# Mutating a nanobody against HlyU

The target is the transcriptional activator HlyU from Paracoccaceae.

Target sequence: MSILSRLFGRRGGGIADAPEPERHGDYAIYPEPIAEKEGFRVAARIELEIDGETKSHRMIRADICTTHEAAVSLTLVKARQLIDQQGPRIFG

Starting nanobody, numbered sequentially: QVQLVESGGGLVQAGGSLTLSCVASGRTSIIHAMGWFRQAPGKEREFVAAINLYDGSTNYADSVKGRFTISRDDAKNTVYLQMNSLKPEETAVYYCAAANNDGILPEEKYYDYWGQGTQVTVSS

Predicted starting complex, target first:
Amino acid sequence: MSILSRLFGRRGGGIADAPEPERHGDYAIYPEPIAEKEGFRVAARIELEIDGETKSHRMIRADICTTHEAAVSLTLVKARQLIDQQGPRIFG
Amino acid sequence: QVQLVESGGGLVQAGGSLTLSCVASGRTSIIHAMGWFRQAPGKEREFVAAINLYDGSTNYADSVKGRFTISRDDAKNTVYLQMNSLKPEETAVYYCAAANNDGILPEEKYYDYWGQGTQVTVSS
């Protein structure tokens, strides 16, 4: 048990469950699962800086996972696939 | 800052066809999906169909699959709902909806903008 690292490493706003961004090339993926009655729906905010501006896309999928951790993992898989398939076209 | 205007509603006999249109205006660049919901008297508003404006993928309620078709124009600011083989129980106010997300999910909470609705009446 590493209770000391949890106590000292997670100050400054309490213990945050907020997902850290994942990098995929120049893209930033922010997993943001949505709580539902059945679990956590796969969702993310995907950002890319283009010409000095940050463009943002909200990805939502039908997938629901029973745990937040599982939803984050599947979100990253789905977001990487979307980026690979469409690139900057996701920003319109 | 997005306005949705429906048109094409009216009276039609059972078994007939009708095409609804929805034109989006304003900050349309933030819209990734558009769709249709309907509300019959005394019932909750229910999902009908939605389309992703960029990849063209669609989602349909089971009750309308094979009879209704959602499509979009090339400019991605107008969507259409072709309704064939209409049934009297499909009498409802049809609402256009738009989302600042790509999900095309059937839950109302995922749609950010709504039109005023257009009445469709299917007579027996």

All structures and effects on binding here are a prediction model's presumably reasonable guesses, not measurements.

## Mutant 1

Q: In the binder's CDR3, Asp102 hydrogen-bonds to the target's His57 and the backbone of Arg58 and Ile60, touches Met59 and forms a salt bridge with Arg61. Gly103 grazes Ile60. What do D102F and G103L do?

A: The mutant is predicted to bind far more weakly than the starting design, with no reliable placement. Phenylalanine cannot replace aspartate's polar side-chain bonds, and leucine may crowd the loop.

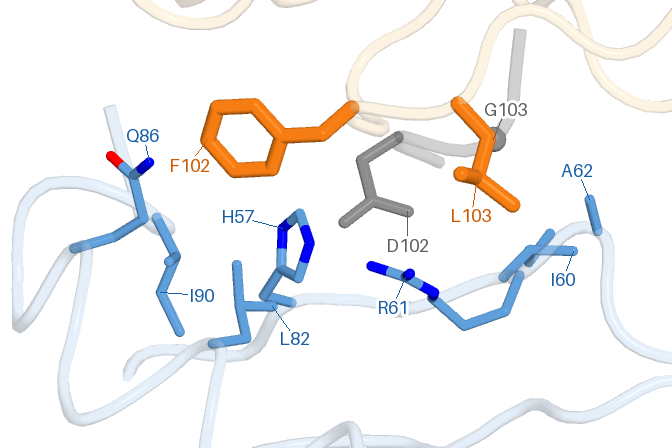
D102F and G103L near target His57, Ile60 and Arg61, with old side chains gray, new ones orange and target residues blue. Dashes in these pictures mark polar contacts in a single prediction; only those that persist from model to model count as bonds in the text.

## Mutant 2

Q: The binder's His32, in CDR1, rests on target His57, and its Asn101, in CDR3, on Arg58 and Ile60. How do H32F and N101H fare?

A: Predicted binding is about the same, so neither is kept. Both new rings touch the same partners as before.

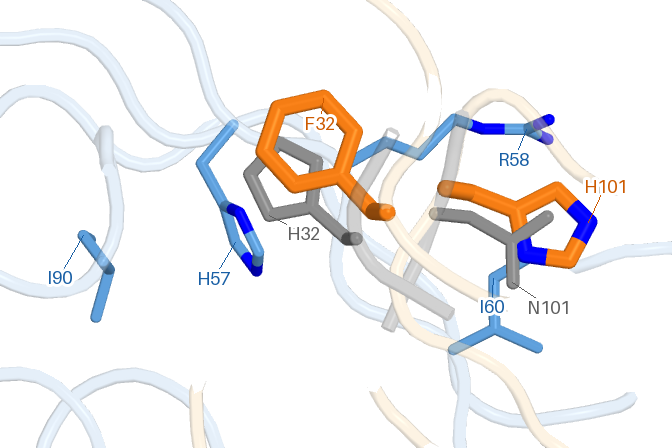
H32F and N101H with target His57, Arg58 and Ile60.

## Mutant 3

Q: In CDR3, Leu105 lies against the target's Arg41, Ile60 and Ala62, while Tyr110 contacts Ile34, Arg41 and Ile60 and hydrogen-bonds to Glu36 and Arg41. What if L105Q and Y110N accompany D102Y, at the bridge to Arg61?

A: This is expected to be a much weaker binder. Its position is uncertain, plausibly because a charge and much hydrophobic surface vanish together.

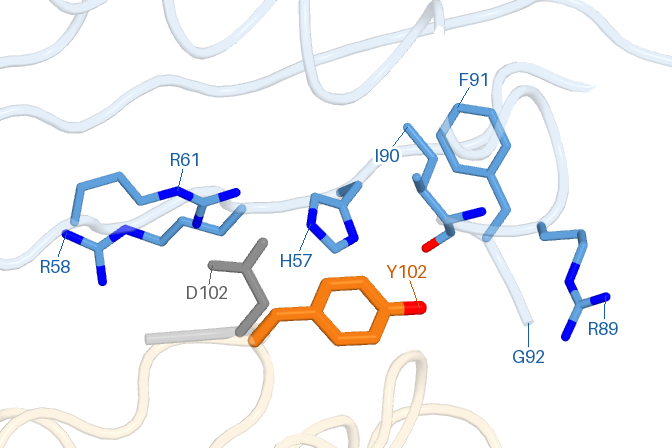
D102Y, overlaid on the earlier pose, near target His57, Arg58 and Arg61.

## Mutant 4

Q: Tyr54, in CDR2, touches the target's terminal Gly92, and Asp102 bonds to its His57 and Arg61. What about Y54W with D102M?

A: The modelled interaction gets weaker, and no clear arrangement emerges. Methionine lacks the carboxylate, a likely cost, though tryptophan may share the blame.

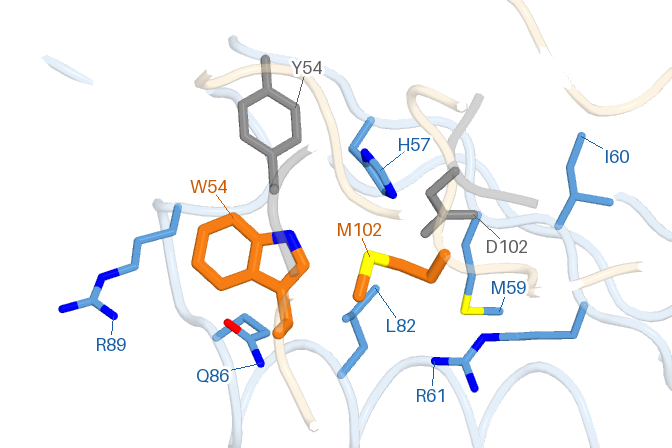
D102M and Y54W near target His57, Arg61 and Gln86.

## Mutant 5

Q: Asp102, Leu105 and Tyr110 all meet the target's Ile60. Are D102E, L105I and Y110R tolerated?

A: By the model, the mutant is far less likely to bind, and its docking is unresolved. Glutamate keeps the charge but may overreach, while arginine could repel target Arg41.

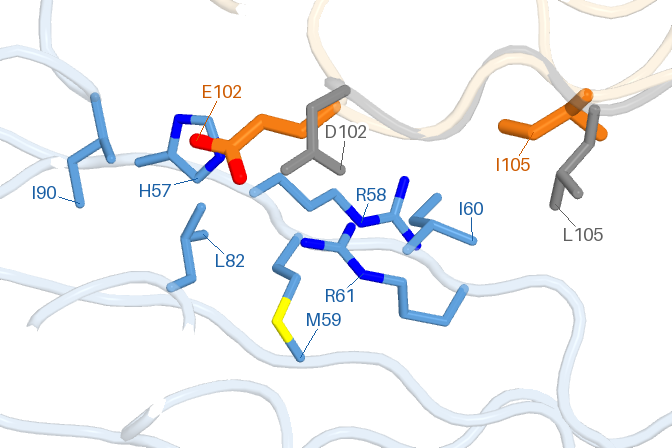
D102E and L105I, overlaid on the earlier pose, near target Ile60 and Arg61.

## Mutant 6

Q: Tyr54 contacts target Gly92, and Gly103 brushes Ile60. What follows from Y54F and G103R?

A: The pair is predicted to diminish binding sharply, leaving no dependable pose. Losing a hydroxyl is modest, so suspicion falls on putting a long cation where glycine was.

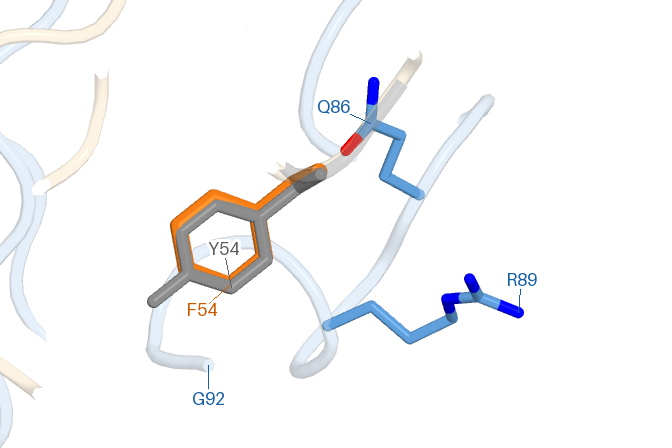
Y54F, overlaid on the earlier pose, with target Gln86, Arg89 and Gly92.

## Mutant 7

Q: Asp55, in CDR2, just reaches target Gln86, while Leu105 and Tyr110 both lean on Arg41. How about D55K, L105R and Y110W?

A: Much weaker binding is predicted, without a settled complex. The new arginine may repel the target's Arg41, and tryptophan cannot copy tyrosine's hydroxyl bonds.

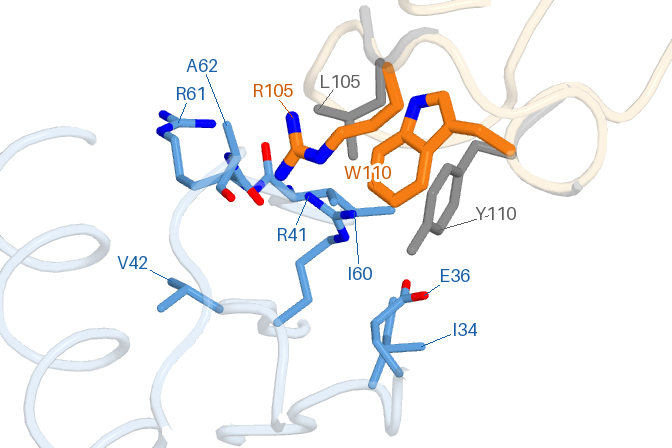
Y110W and L105R, overlaid on the earlier pose, near target Glu36, Arg41 and Ile60.

## Mutant 8

Q: Leu105 and Tyr110 share the target's Arg41 and Ile60. What happens with L105M and Y110G?

A: The modelled interaction gets far weaker, and the start remains the running best. No placement is trustworthy, probably because glycine removes tyrosine's packing and side-chain hydrogen bonds at once.

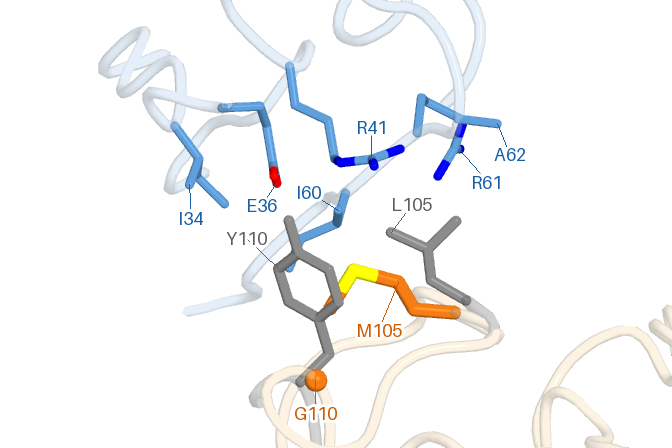
Y110G and L105M, overlaid on the earlier pose, near target Ile34, Arg41 and Ile60.

## Mutant 9

Q: His32 touches target His57, Tyr54 touches Gly92, and Leu105 covers Arg41, Ile60 and Ala62. What do H32F, Y54L and L105I yield?

A: A much stronger binder is expected, and all three mutations enter the running best. Phe32 now reaches the target's Ile90, Phe91 and Gly92 as well as His57. Leu54 meets Ile90 and makes a backbone hydrogen bond to Gln86. Ile105 keeps leucine's partners, while binder Glu107 comes near the like-charged target Glu36.

Covering the hydrophobic end of the target's helix probably helps. Phe32 lacked that reach in mutant 2, so it may depend on its companions.

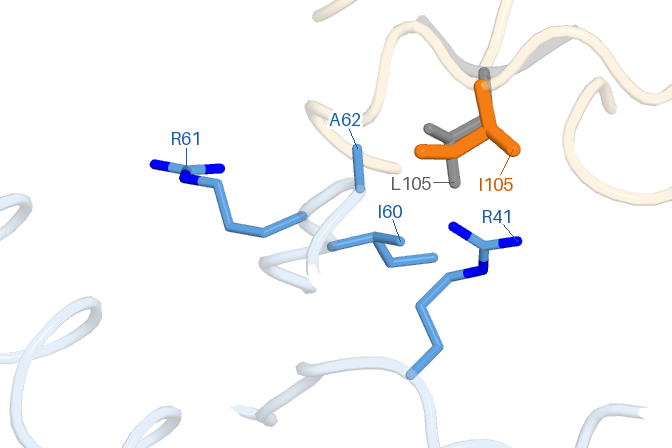
L105I with target Arg41, Ile60 and Ala62.

## Mutant 10

Q: Phe32 spans the target's His57 and helix end, Leu53 in CDR2 has no lasting contact, and Asn101 rests on Arg58 and Ile60. What of F32V, L53Y and N101I?

A: The mutant is predicted to bind far more weakly than the running best. Neither Val32 nor Tyr53 holds the target, while Ile101 keeps the old partners. Binder Asp102 rearranges its hydrogen bonds and leaves target Met59, and Ile105 trades Arg41 for Arg61. Valine is probably too short to do the ring's job.

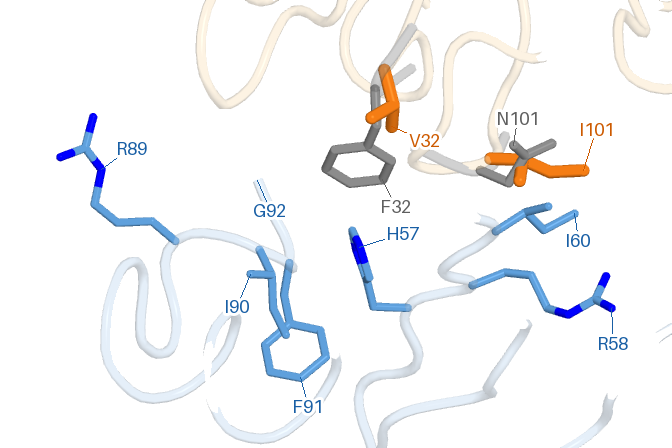
F32V and N101I with target His57, Arg58, Ile60 and Phe91.

## Mutant 11

Q: Asp55 skims target Gln86, Asp102 pairs with Arg61, and Tyr110 bonds to Glu36 and Arg41. How do D55E, D102E and Y110R fare?

A: Binding is much less likely, by the model, which cannot place the mutant firmly. D102E and Y110R also appeared in mutant 5, suggesting that at least one fits poorly.

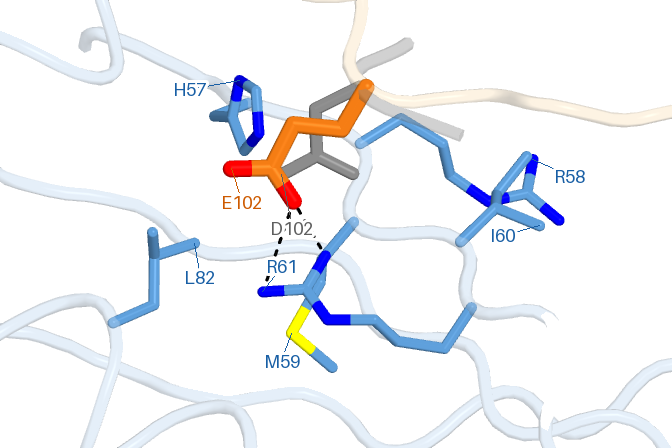
D102E near target His57, Ile60 and Arg61.

## Mutant 12

Q: Phe32 and Leu54 both lie on the target's Ile90. What do F32H and L54R do?

A: They are predicted to diminish binding greatly, and the pose becomes uncertain. Both make a hydrophobic contact more polar, and the arginine may also repel target Arg89.

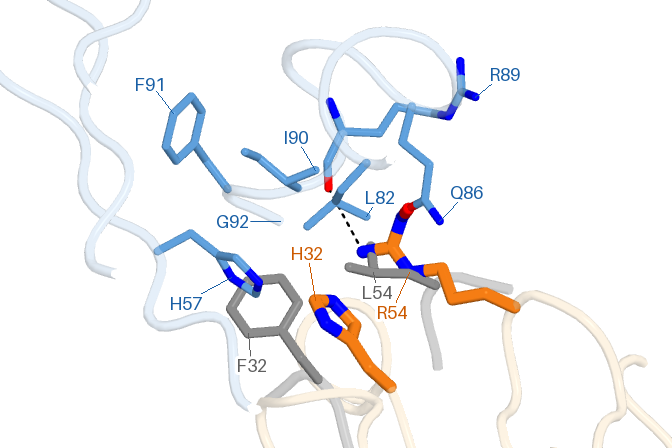
L54R and F32H near target Arg89, Ile90 and Phe91.

## Mutant 13

Q: Phe32 covers target His57, Ile90, Phe91 and Gly92, while Asp55 hardly meets Gln86. What about F32W with D55L?

A: This mutant is predicted to bind more tightly and becomes the running best. Trp32 keeps the same partners with a larger ring, Leu55 settles against target Gln86, and Leu54 adds Arg89. More buried nonpolar surface is a plausible reason, though the mutations' shares cannot be separated.

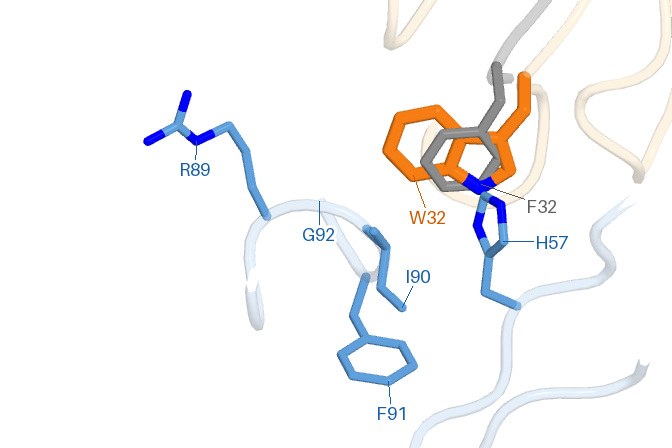
F32W with target His57, Ile90, Phe91 and Gly92.

## Mutant 14

Q: Asn101 rests on target Arg58 and Ile60. Glu107, in CDR3, forms a salt bridge with Arg41 but sits near Glu36. What do N101H and E107K bring?

A: They are predicted to boost binding, and both join the running best. His101 keeps the same partners. Lys107 pairs with target Glu36, at the price of lying near Arg41. Binder Tyr110 gains packing on Glu36, while Asp102 loses Met59. The charge reversal may suit this spot, but it is never tested alone.

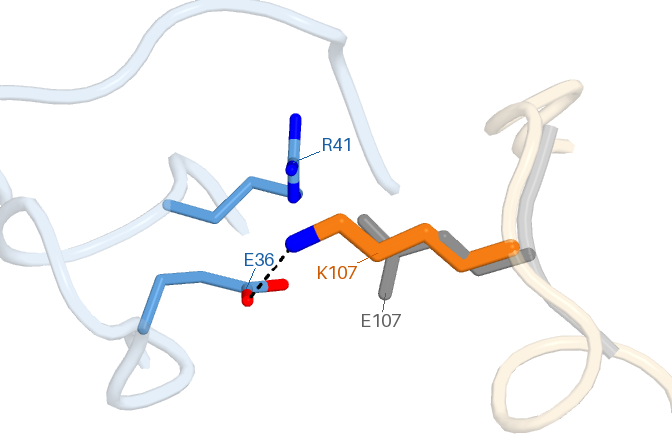
E107K with target Glu36 and Arg41.

## Mutant 15

Q: Asn52, in CDR2, grazes target Arg61, His101 lies on Arg58 and Ile60, and Tyr110 bonds to Glu36 and Arg41. How do N52Q, H101F and Y110D fare?

A: A far weaker binder is expected, with no convincing pose. Aspartate gives up the ring and may repel the target's Glu36.

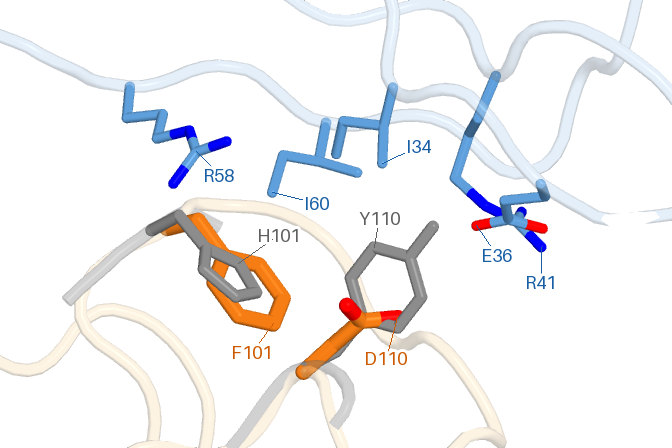
Y110D and H101F near target Glu36, Arg41, Arg58 and Ile60.

## Mutant 16

Q: Asn52 and Gly103 lightly touch target Arg61 and Ile60, respectively, and Leu54 sits on Arg89 and Ile90. What follows from N52E, L54W and G103V?

A: The modelled interaction gets much weaker, and docking is unclear. Added bulk at binder position 54 or 103 may be responsible, but no contacts confirm it.

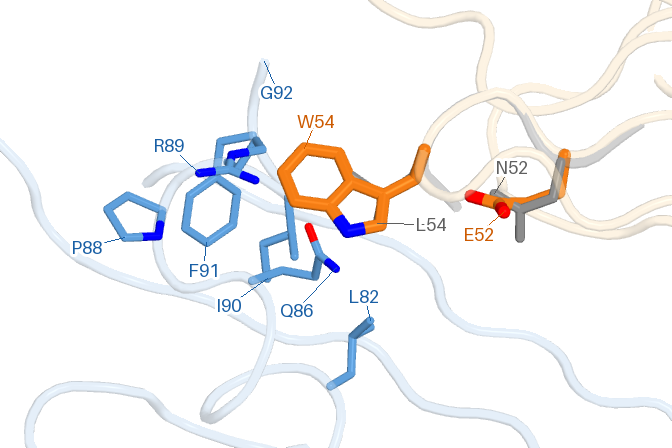
L54W and N52E, overlaid on the earlier pose, near target Gln86, Arg89 and Ile90.

## Mutant 17

Q: Asp102 pairs with target Arg61, and Tyr110 lies across Ile34, Glu36, Arg41 and Ile60. What about D102R and Y110T?

A: The mutant is far less likely to bind, by the model, and finds no definite position. A salt bridge presumably turns into repulsion, and threonine lacks tyrosine's reach.

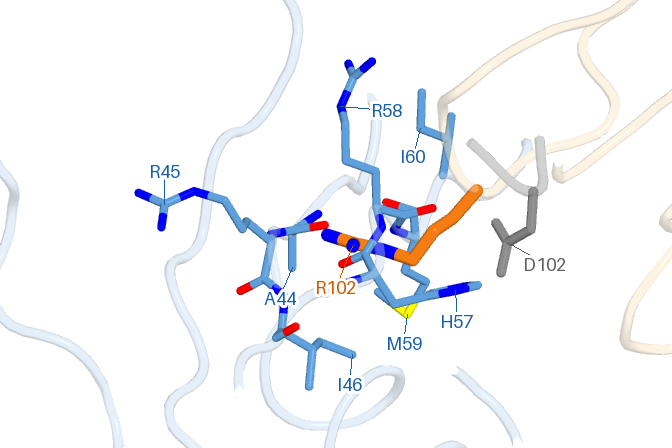
D102R, overlaid on the earlier pose, near target His57, Arg58 and Ile60.

## Mutant 18

Q: Asn52 brushes target Arg61, while Tyr110 hydrogen-bonds to Glu36 and Arg41. What do N52F and Y110S do?

A: Predicted binding is much weaker, with the placement in doubt. Serine keeps a hydroxyl but probably cannot deliver it to the same partners, and phenylalanine may add crowding.

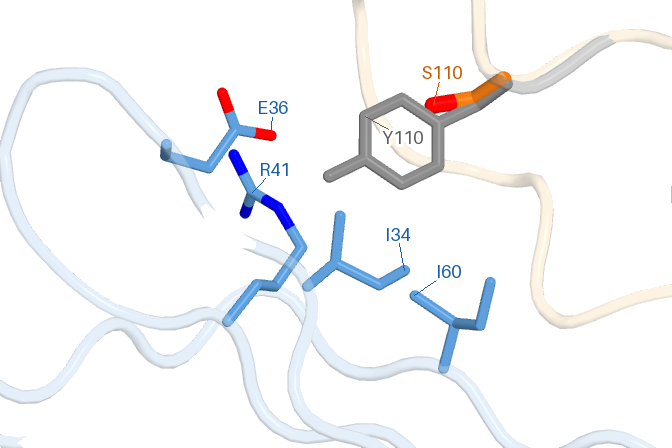
Y110S, overlaid on the earlier pose, with target Ile34, Glu36, Arg41 and Ile60.

## Mutant 19

Q: Leu54 contacts target Arg89 and Ile90, Asp102 bridges to Arg61, and Tyr110 bonds to Glu36 and Arg41. How do L54W, D102K and Y110I fare?

A: They are predicted to diminish binding severely, and no credible complex forms. Lysine likely repels target Arg61, and isoleucine's side chain cannot hydrogen-bond.

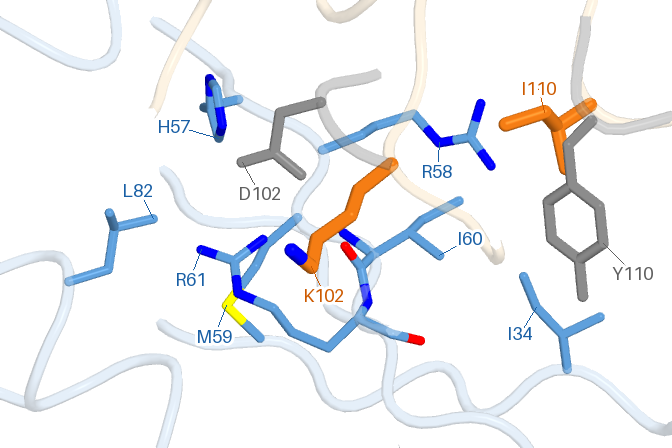
D102K and Y110I near target Ile34, His57, Ile60 and Arg61.

## What the target wants

The best design is mutant 14, carrying H32W, Y54L, D55L, N101H, L105I and E107K. It has a confidently modelled interface and is expected to be a much stronger binder than the start.

Final sequence: QVQLVESGGGLVQAGGSLTLSCVASGRTSIIWAMGWFRQAPGKEREFVAAINLLLGSTNYADSVKGRFTISRDDAKNTVYLQMNSLKPEETAVYYCAAANHDGIIPKEKYYDYWGQGTQVTVSS

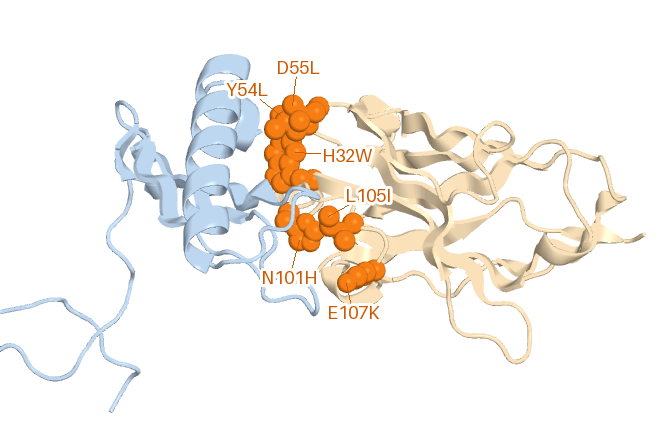
The final complex, with the target pale blue, the binder pale orange and changed side chains as orange spheres.

The predictions favor keeping the binder's Asp102 against the target's strand from His57 to Arg61, and Tyr110 across Ile34, Glu36, Arg41 and Ile60. Every mutant replacing either fares worse, though always with other mutations present. Nearby, they favor His101 on target Arg58 and Ile60, an aliphatic Ile105 on Arg41, Ile60 and Ala62, and lysines at 107 and 109 facing Glu36.

Around the target's terminal helix, they favor hydrophobic cover: a large aromatic at binder position 32 for Ile90 and Phe91, Leu54 for Arg89 and Ile90, and Leu55 for Leu82 and Gln86.

With the same caution about combined mutations, they disfavor a small side chain at 32, tryptophan or arginine at 54, a polar or charged residue at 105, and enlarging Asn52 or Gly103.